# Minibinder against a Bdellovibrionales anti-sigma factor antagonist: what each mutation does at the interface

The target is an anti-sigma factor antagonist from Bdellovibrionales, possibly one domain of the full protein. The binder is an 82-residue helical minibinder.

Target sequence: MTKNIGIKIEDNGKAKVVSIEGLLDAPMASAVHERLYDVLEGDTSTLIFNLENLEYISSAGLRVLLYSAQKMQAKKGKTALCKLPKNVQRVLDISGLNTVFTIYPDVSEAIAAMA

Starting binder sequence: DEEEEEEERLERIERILDYLIMKFIKAKARARYLSEEIKKKKDTGDDEEEIEELMQQLIELARAIIDIFDEFIEIMEEEENN

Predicted starting complex, target first:
Amino acid sequence: MTKNIGIKIEDNGKAKVVSIEGLLDAPMASAVHERLYDVLEGDTSTLIFNLENLEYISSAGLRVLLYSAQKMQAKKGKTALCKLPKNVQRVLDISGLNTVFTIYPDVSEAIAAMA
Amino acid sequence: DEEEEEEERLERIERILDYLIMKFIKAKARARYLSEEIKKKKDTGDDEEEIEELMQQLIELARAIIDIFDEFIEIMEEEENN
């Protein structure tokens, strides 16, 4: 069984841009968590999630995003979401995570505002 | 008897769902309140430690909201099988 691993992490100075594609279900949330461990434990001050190609997000996915925000807040960093598809936006609104994150139209605006 | 047990089960489920809905509404209202308080304190340059505490509370509240949502979905999935 091939896992659907659509995670890309890019450096941009003190910011990390994490792009997640496809289905952010329980296996993918676990994979994202593993890939982010060193980022969250390191000296990164700004974490940006690019969700442009995210098709679906489960509660496990929401928890990984929230965990990331918690770790970043603990080290006085910032977390943002970018390019939310409409269906993902609705899930965030229903779940209340829109109160935790700043949402930008795209990665460029997030970097400009937070860097 | 099956019909009486079914009616009692549905009433119990209804009470649980009503409770979860009320918790969800209250939690979201409080999350919005905390978010607004954090913005006000940042705008006035207020106590950085208080802002940190409010952020922690907001994050914990968001986790609780996800927990409520999961419980609601779990109950709804069980009803689909009945």

The structures here are computed, and so are the outcomes: "better" and "worse" come from predicted interfaces, not measured affinities.

The site is formed by two stretches of the target. One runs from Y56 to K76 and the other from D93 to V100. Target residues L62, L66, A69, I94, L97 and V100 offer greasy surface. S59, R63, Q70, Q73, K76 and T99 add polar or charged groups around it. The starting binder covers this with two helices. On helix 1, F24 sits against I94 and K28 hydrogen-bonds to the backbone of D93 and I94. Helix 2 supplies most of the rest, including I59, A62, I66 and the acids D67 and D70, which both pair with R63.

## 1. A62L

If A62L is tested, it should come out ahead of the starting design, a plain predicted gain, so it becomes the template. Binder residue 62 is on helix 2, facing the target's greasy patch. The original alanine reaches only L66. The leucine still touches L66 and adds G96, L97 and V100, and the neighbouring F69 now meets L62. A single mutation makes the reading simple: the larger aliphatic side chain probably buries more nonpolar surface.

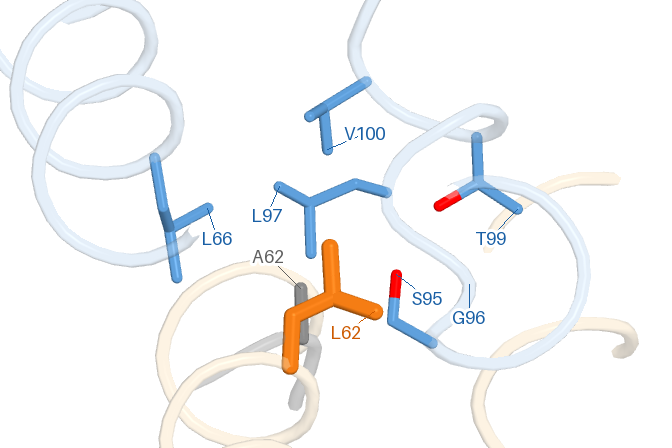
Close-up of A62L, with the old side chain in gray, the new one in orange and target residues L66, S95, G96, L97, T99 and V100 in blue. These views use one predicted model apiece and draw its polar contacts as dashes; a bond that most other predictions lack is treated as absent in the text.

## 2. K28H/I66F

Against the target, the K28H/I66F form is predicted to perform far worse than the template, which stays as it was. In the template, K28 hydrogen-bonds to the backbone of target D93 and I94, while I66 lies against S59, L62, R63 and L97. The model gives no trustworthy placement for the variant, so there are no new contacts to compare. Histidine is shorter than lysine and phenylalanine bulkier than isoleucine; either change could hurt, and this pair can't say which does.

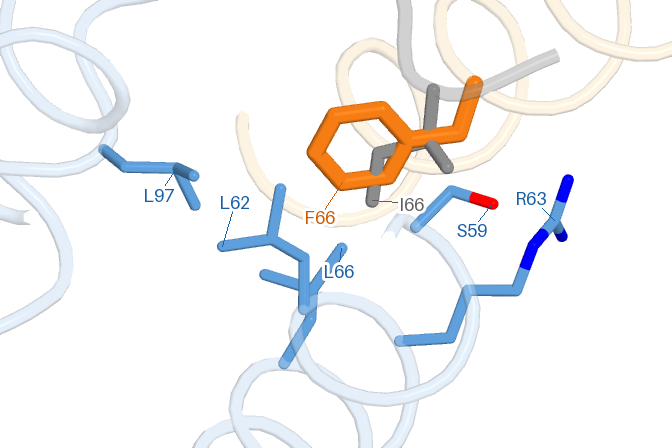
Close-up of I66F, with target residues S59, L62, R63, L66 and L97.

## 3. M55Y/R63S

The sequence containing M55Y/R63S is predicted to bind the target more tightly, by a plain margin, and it is the new template. M55 on helix 2 touches only Q73. Y55 keeps that contact, reaches V100 and hydrogen-bonds to the backbone of A69. Binder R63 gives up a hydrogen bond to Q70, and S63 makes only marginal contact, though binder Q56 now bonds to Q70 instead. Tyrosine can offer both an aromatic face and a hydroxyl, which plausibly suits this mixed spot, but the two mutations arrive together.

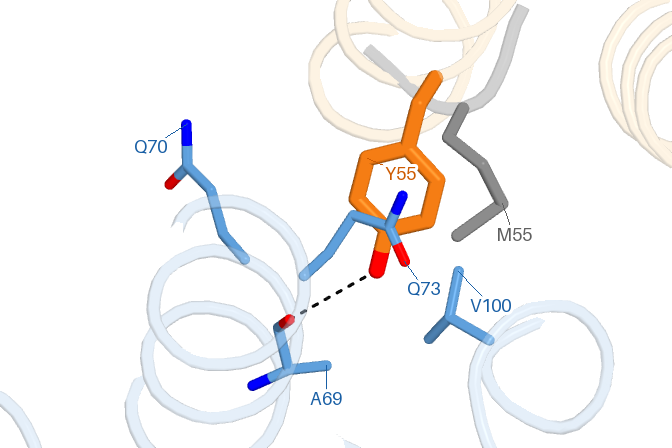
Close-up of M55Y, with target residues A69, Q70, Q73 and V100.

## 4. K28L/L62V/I65Y/F69L

If K28L/L62V/I65Y/F69L is tested, it should come out far behind the template, which is kept. The template uses K28 on the backbone of D93, L62 on L66, G96, L97 and V100, I65 on S95, and F69 on I94 and S95. With all four changed, the prediction no longer settles on a reliable pose. K28L removes a charge that could hydrogen-bond, and L62V trims a well-buried side chain, but the contacts can't divide the blame.

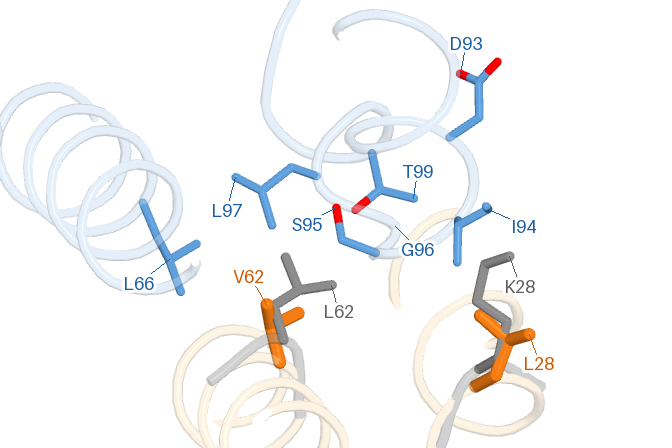
Close-up of L62V and K28L, with the variant laid onto the earlier design's pose and target residues L66, D93, I94, S95, G96, L97 and T99.

## 5. Y55T

Against the target, the Y55T form is predicted to perform worse than the template, plainly but not drastically, so Y55 stays. This one isolates the position. T55 still touches Q73 but loses V100 and the hydrogen bond to the backbone of A69, and the bond between binder Q56 and target Q70 goes too. Threonine has a hydroxyl but no ring and is much smaller, so it is probably too short to replace tyrosine here.

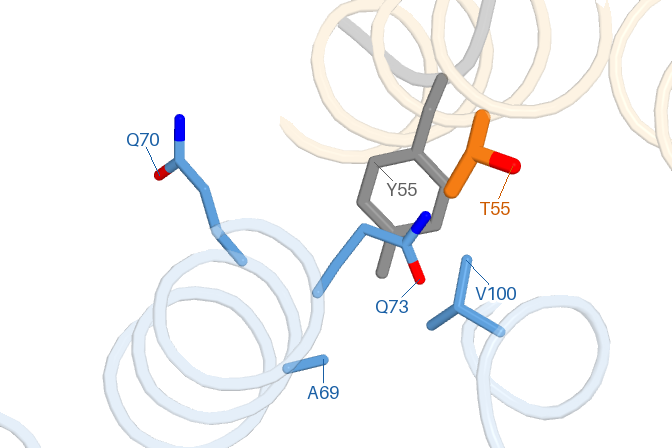
Close-up of Y55T, with target residues A69, Q70, Q73 and V100.

## 6. A31N/S35F/I73E

The sequence containing A31N/S35F/I73E is predicted to bind the target more tightly, again by a plain margin, and becomes the template. On helix 1, A31 has no lasting contact, whereas N31 hydrogen-bonds to T99; F35 stays against T99, as S35 did. Near the end of helix 2, I73 touches nothing steadily, while E73 hydrogen-bonds to both the side chain and backbone of S59. Some contacts disappear, including the salt bridge from D70 to R63. The likely net benefit is polar groups meeting polar partners, though no single mutation can claim it.

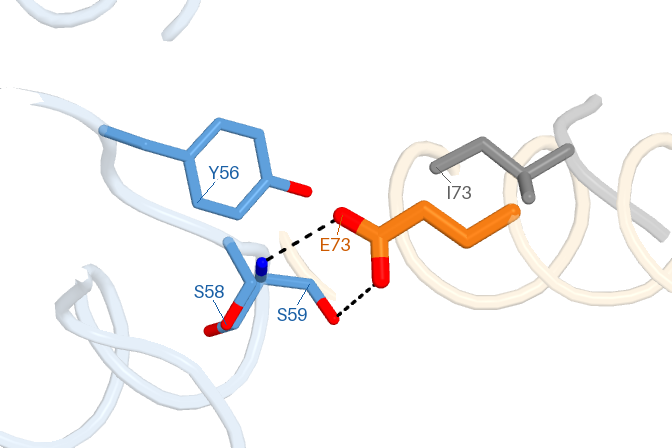
Close-up of I73E, with target residues Y56, S58 and S59.

## 7. I59M

If I59M is tested, it should come out level with the template, which is therefore unchanged. I59 sits mid-helix 2 against Q70. M59 keeps Q70 and adds A69 and V100, and binder E52 gains a hydrogen bond to Q73. Extra contacts without a predicted gain are a useful caution: the contact list alone doesn't explain this result.

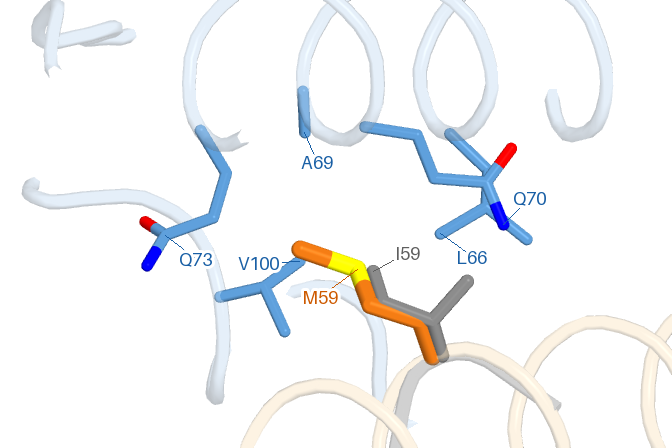
Close-up of I59M, with target residues L66, A69, Q70, Q73 and V100.

## 8. Q56R/I59M/F69L/D70A

Against the target, the Q56R/I59M/F69L/D70A form is predicted to perform better than the template, plainly so, and takes its place. M59 spans A69, Q70, Q73 and V100. L69 keeps I94 and S95 but drops L62. A70 loses the hydrogen bond D70 made to S59, a residue E73 still holds. R56 has no lasting contact. Since I59M alone is level, the gain probably needs the other mutations or the combination, and the contacts don't show which.

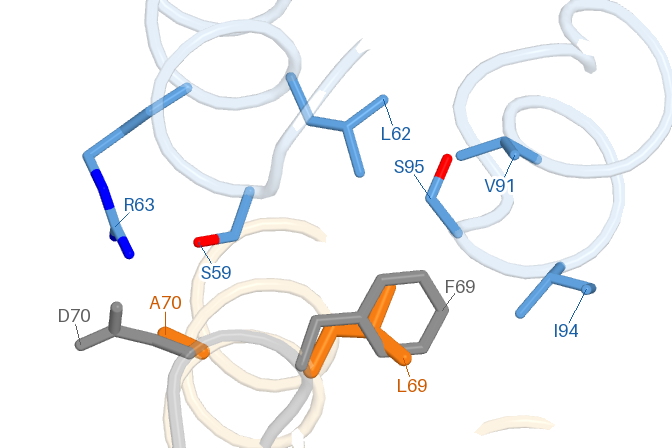
Close-up of F69L and D70A, with target residues S59, L62, R63, V91, I94 and S95.

## 9. N31Q/E53S/L62A/I65K

The sequence containing N31Q/E53S/L62A/I65K is predicted to bind the target more loosely, by a plain margin, so the template holds. Q31 loses the hydrogen bond to T99, and A62 has only faint contact where L62 filled the space between L66, G96, L97 and V100. K65 gains a hydrogen bond to the backbone of I94 while K28 loses its own there and at D93. Position 53 touches nothing before or after. The smaller side chain at 62 is a reasonable suspect, in line with A62L in reverse.

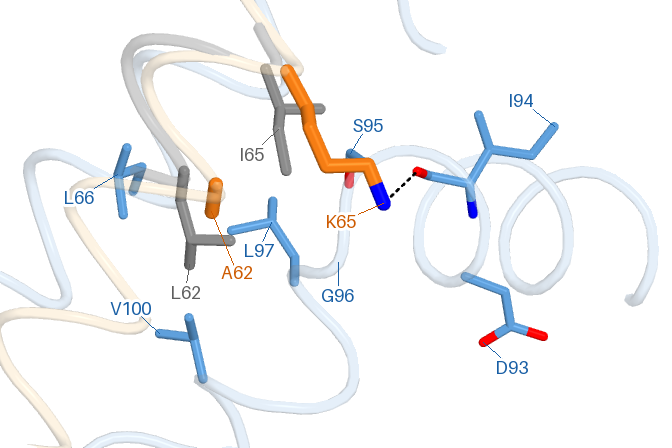
Close-up of L62A and I65K, with target residues L66, D93, I94, S95, G96, L97 and V100.

## 10. K28Y/N31Q/I66F

If K28Y/N31Q/I66F is tested, it should come out far behind the template, which is retained. Y28 and Q31 lose the hydrogen bonds that K28 makes to the backbone of D93 and I94 and that N31 makes to T99. F66 stays in contact with L62, R63 and L66 and adds S95 and L97, but leaves S59. Nearby, Y55 loses Q73 and L69 loses I94. The lost polar contacts on helix 1 may matter most, but the mutations are not separated.

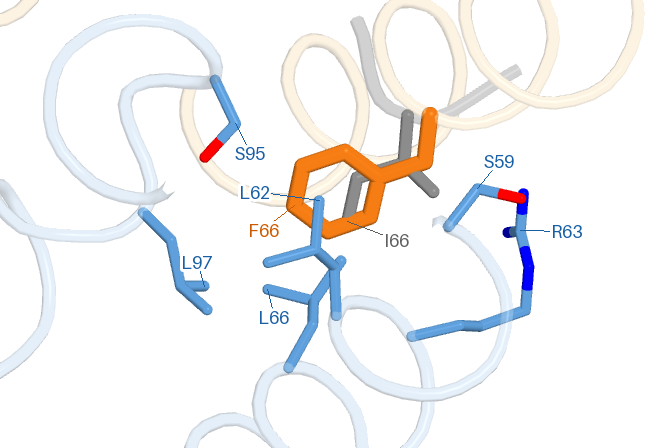
Close-up of I66F, with target residues S59, L62, R63, L66, S95 and L97.

## 11. L58A/M59Q/D67S/E73L

Against the target, the L58A/M59Q/D67S/E73L form is predicted to perform far worse than the template, which remains. All four positions work in the template: L58 against V100, M59 across A69, Q70, Q73 and V100, D67 in a salt bridge with R63, and E73 hydrogen-bonded to S59. The variant has no dependable modelled pose. Losing greasy surface and two acids at once is a plausible cause, with no way to rank the four.

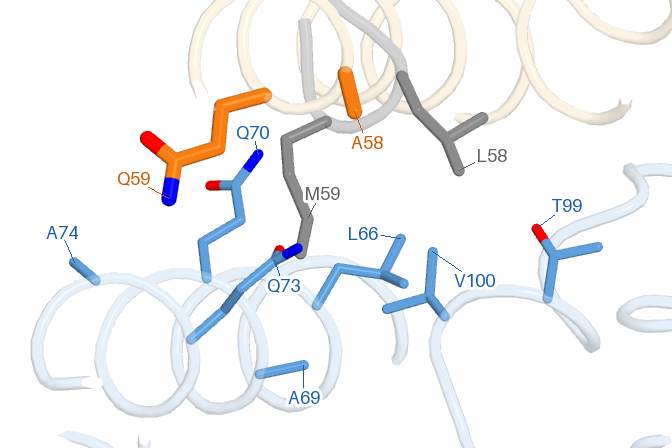
Close-up of M59Q and L58A, with target residues L66, A69, Q70, Q73, A74, T99 and V100.

## 12. N31L/I65Q/I66L

The sequence containing N31L/I65Q/I66L is predicted to bind the target much more loosely, and the template stands. L31 can't replace the hydrogen bond to T99, and Q65 contacts I94 and S95 only weakly. L66 trades S59 for L97. Elsewhere, K28 loses its bond to the backbone of I94 and L69 loses I94. A nonpolar side chain facing T99 is a likely weakness, but probably not the whole story.

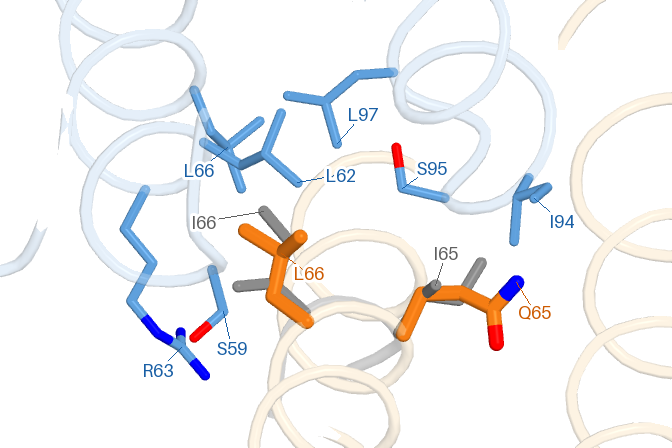
Close-up of I66L and I65Q, with target residues S59, L62, R63, L66, I94, S95 and L97.

## 13. L58M/I65E/D67N/E73M

If L58M/I65E/D67N/E73M is tested, it should come out far behind the template, which carries on. D67N removes the charge that pairs with R63, and E73M removes the group that hydrogen-bonds to S59. I65E puts an acid where I65 rests on S95, and L58M alters the contact with V100. The model can't place this variant with confidence, so the lost charges are only a partial, inferred explanation.

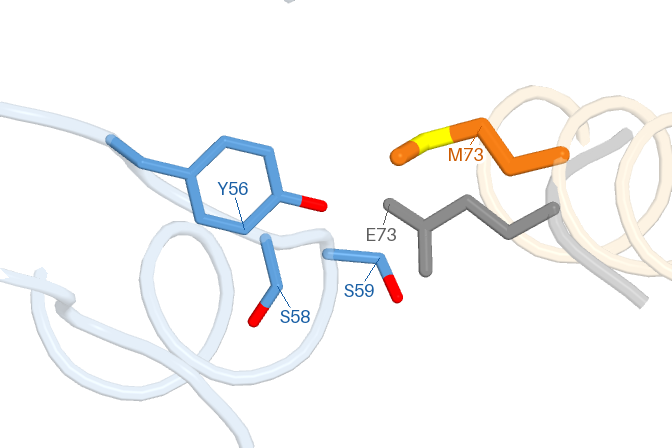
Close-up of E73M, with target residues Y56, S58 and S59.

## 14. F24L/L62E/A70P/E73Q

Against the target, the F24L/L62E/A70P/E73Q form is predicted to perform far worse than the template, which is not replaced. L62E puts a charge among L66, G96, L97 and V100, and A70P puts a proline, a common helix breaker, into helix 2. F24L and E73Q also alter the contacts with I94 and S59. No reliable pose emerges, and either of the first two mutations could plausibly contribute.

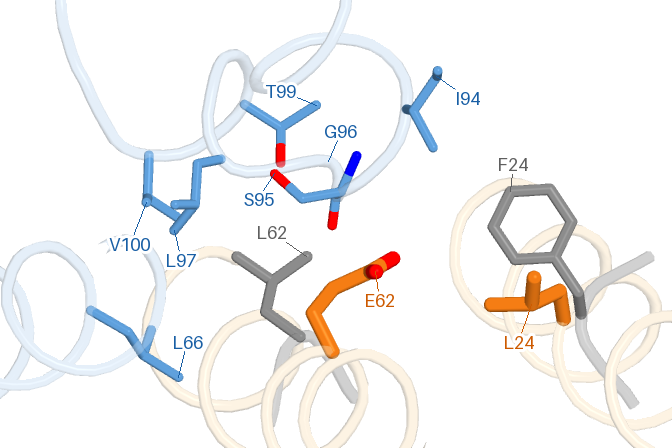
Close-up of L62E and F24L, with the variant laid onto the earlier design's pose and target residues L66, I94, S95, G96, L97, T99 and V100.

## 15. F24Y/M59K/I66L

The sequence containing F24Y/M59K/I66L is predicted to bind the target much more loosely, so the template survives. Y24 keeps I94 and adds a hydrogen bond to its backbone. K59 bonds to Q73 but loses A69, and L66 again swaps S59 for L97. Further off, E52 loses its salt bridge with K76 and Y55 loses Q73. A charge at 59, beside nonpolar neighbours, may be costly, but the new contacts don't account for so large a drop.

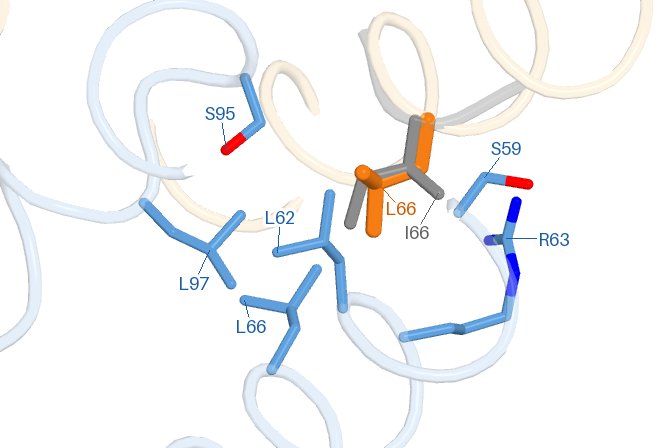
Close-up of I66L, with target residues S59, L62, R63, L66, S95 and L97.

## 16. F24L/I65K

If F24L/I65K is tested, it should come out level with the template, which therefore stays. L24 no longer holds I94 steadily, and K28 loses its hydrogen bonds to the backbone of D93 and I94. K65 stays against S95 and gains a hydrogen bond to the backbone of I94. That new bond may offset the losses, though the two mutations aren't tested apart.

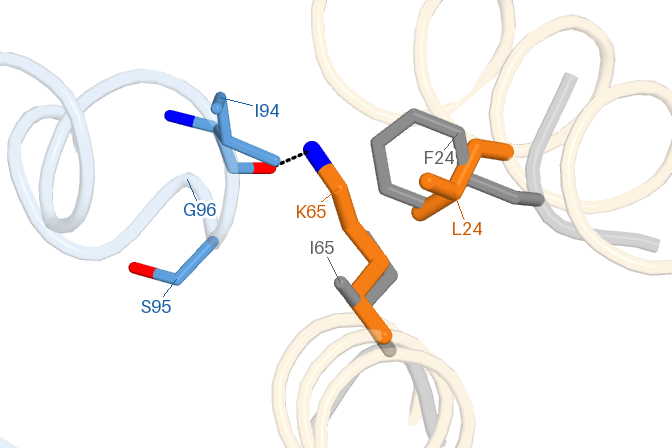
Close-up of I65K and F24L, with target residues I94, S95 and G96.

## The final design

The best design is the template set by Q56R/I59M/F69L/D70A, which also carries A62L, M55Y/R63S and A31N/S35F/I73E. It is predicted to be far better than the starting binder.

Final binder sequence: DEEEEEEERLERIERILDYLIMKFIKAKARNRYLFEEIKKKKDTGDDEEEIEELYRQLMELLSAIIDILAEFEEIMEEEENN

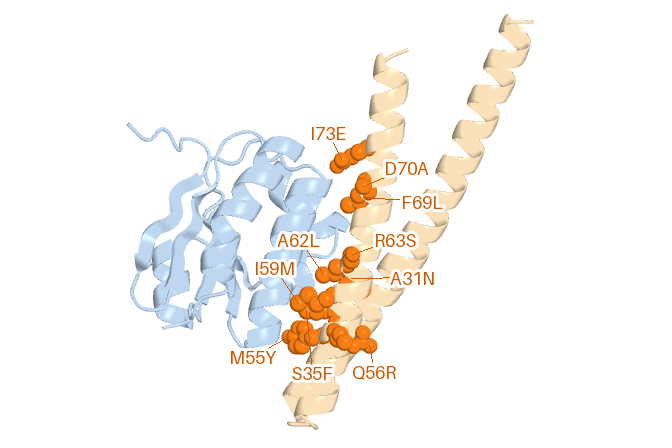
The whole final complex, with the target in pale blue, the binder in pale orange and side chains that differ from the start as orange spheres.

## What this target wants from a binder

The predictions favor a helix 2 with a greasy middle and polar ends. Position 62 is the clearest case: leucine beats alanine on its own, and valine, alanine and glutamate all appear in losing groups. Position 55 favors tyrosine, with threonine worse on its own. At 59, isoleucine and methionine are level, while glutamine and lysine occur only in losing groups.

Other lessons are less certain because mutations came together. Keeping I66 looks sensible, since phenylalanine and leucine each fail twice in company. Acids at 67 and 73 suit R63 and S59, and no variant replacing either does well. On helix 1, N31 suits T99 better than glutamine or leucine seem to. K28 is worth keeping for the D93 and I94 backbone, although F24L/I65K loses those bonds and stays level. Position 65 may tolerate lysine, but tyrosine, glutamine and glutamate appear only in large losses.

What to avoid, then, is shrinking or charging position 62, trimming Y55, placing proline in helix 2, and stripping the acids that face R63 and S59. And a longer contact list is no guarantee of a better prediction.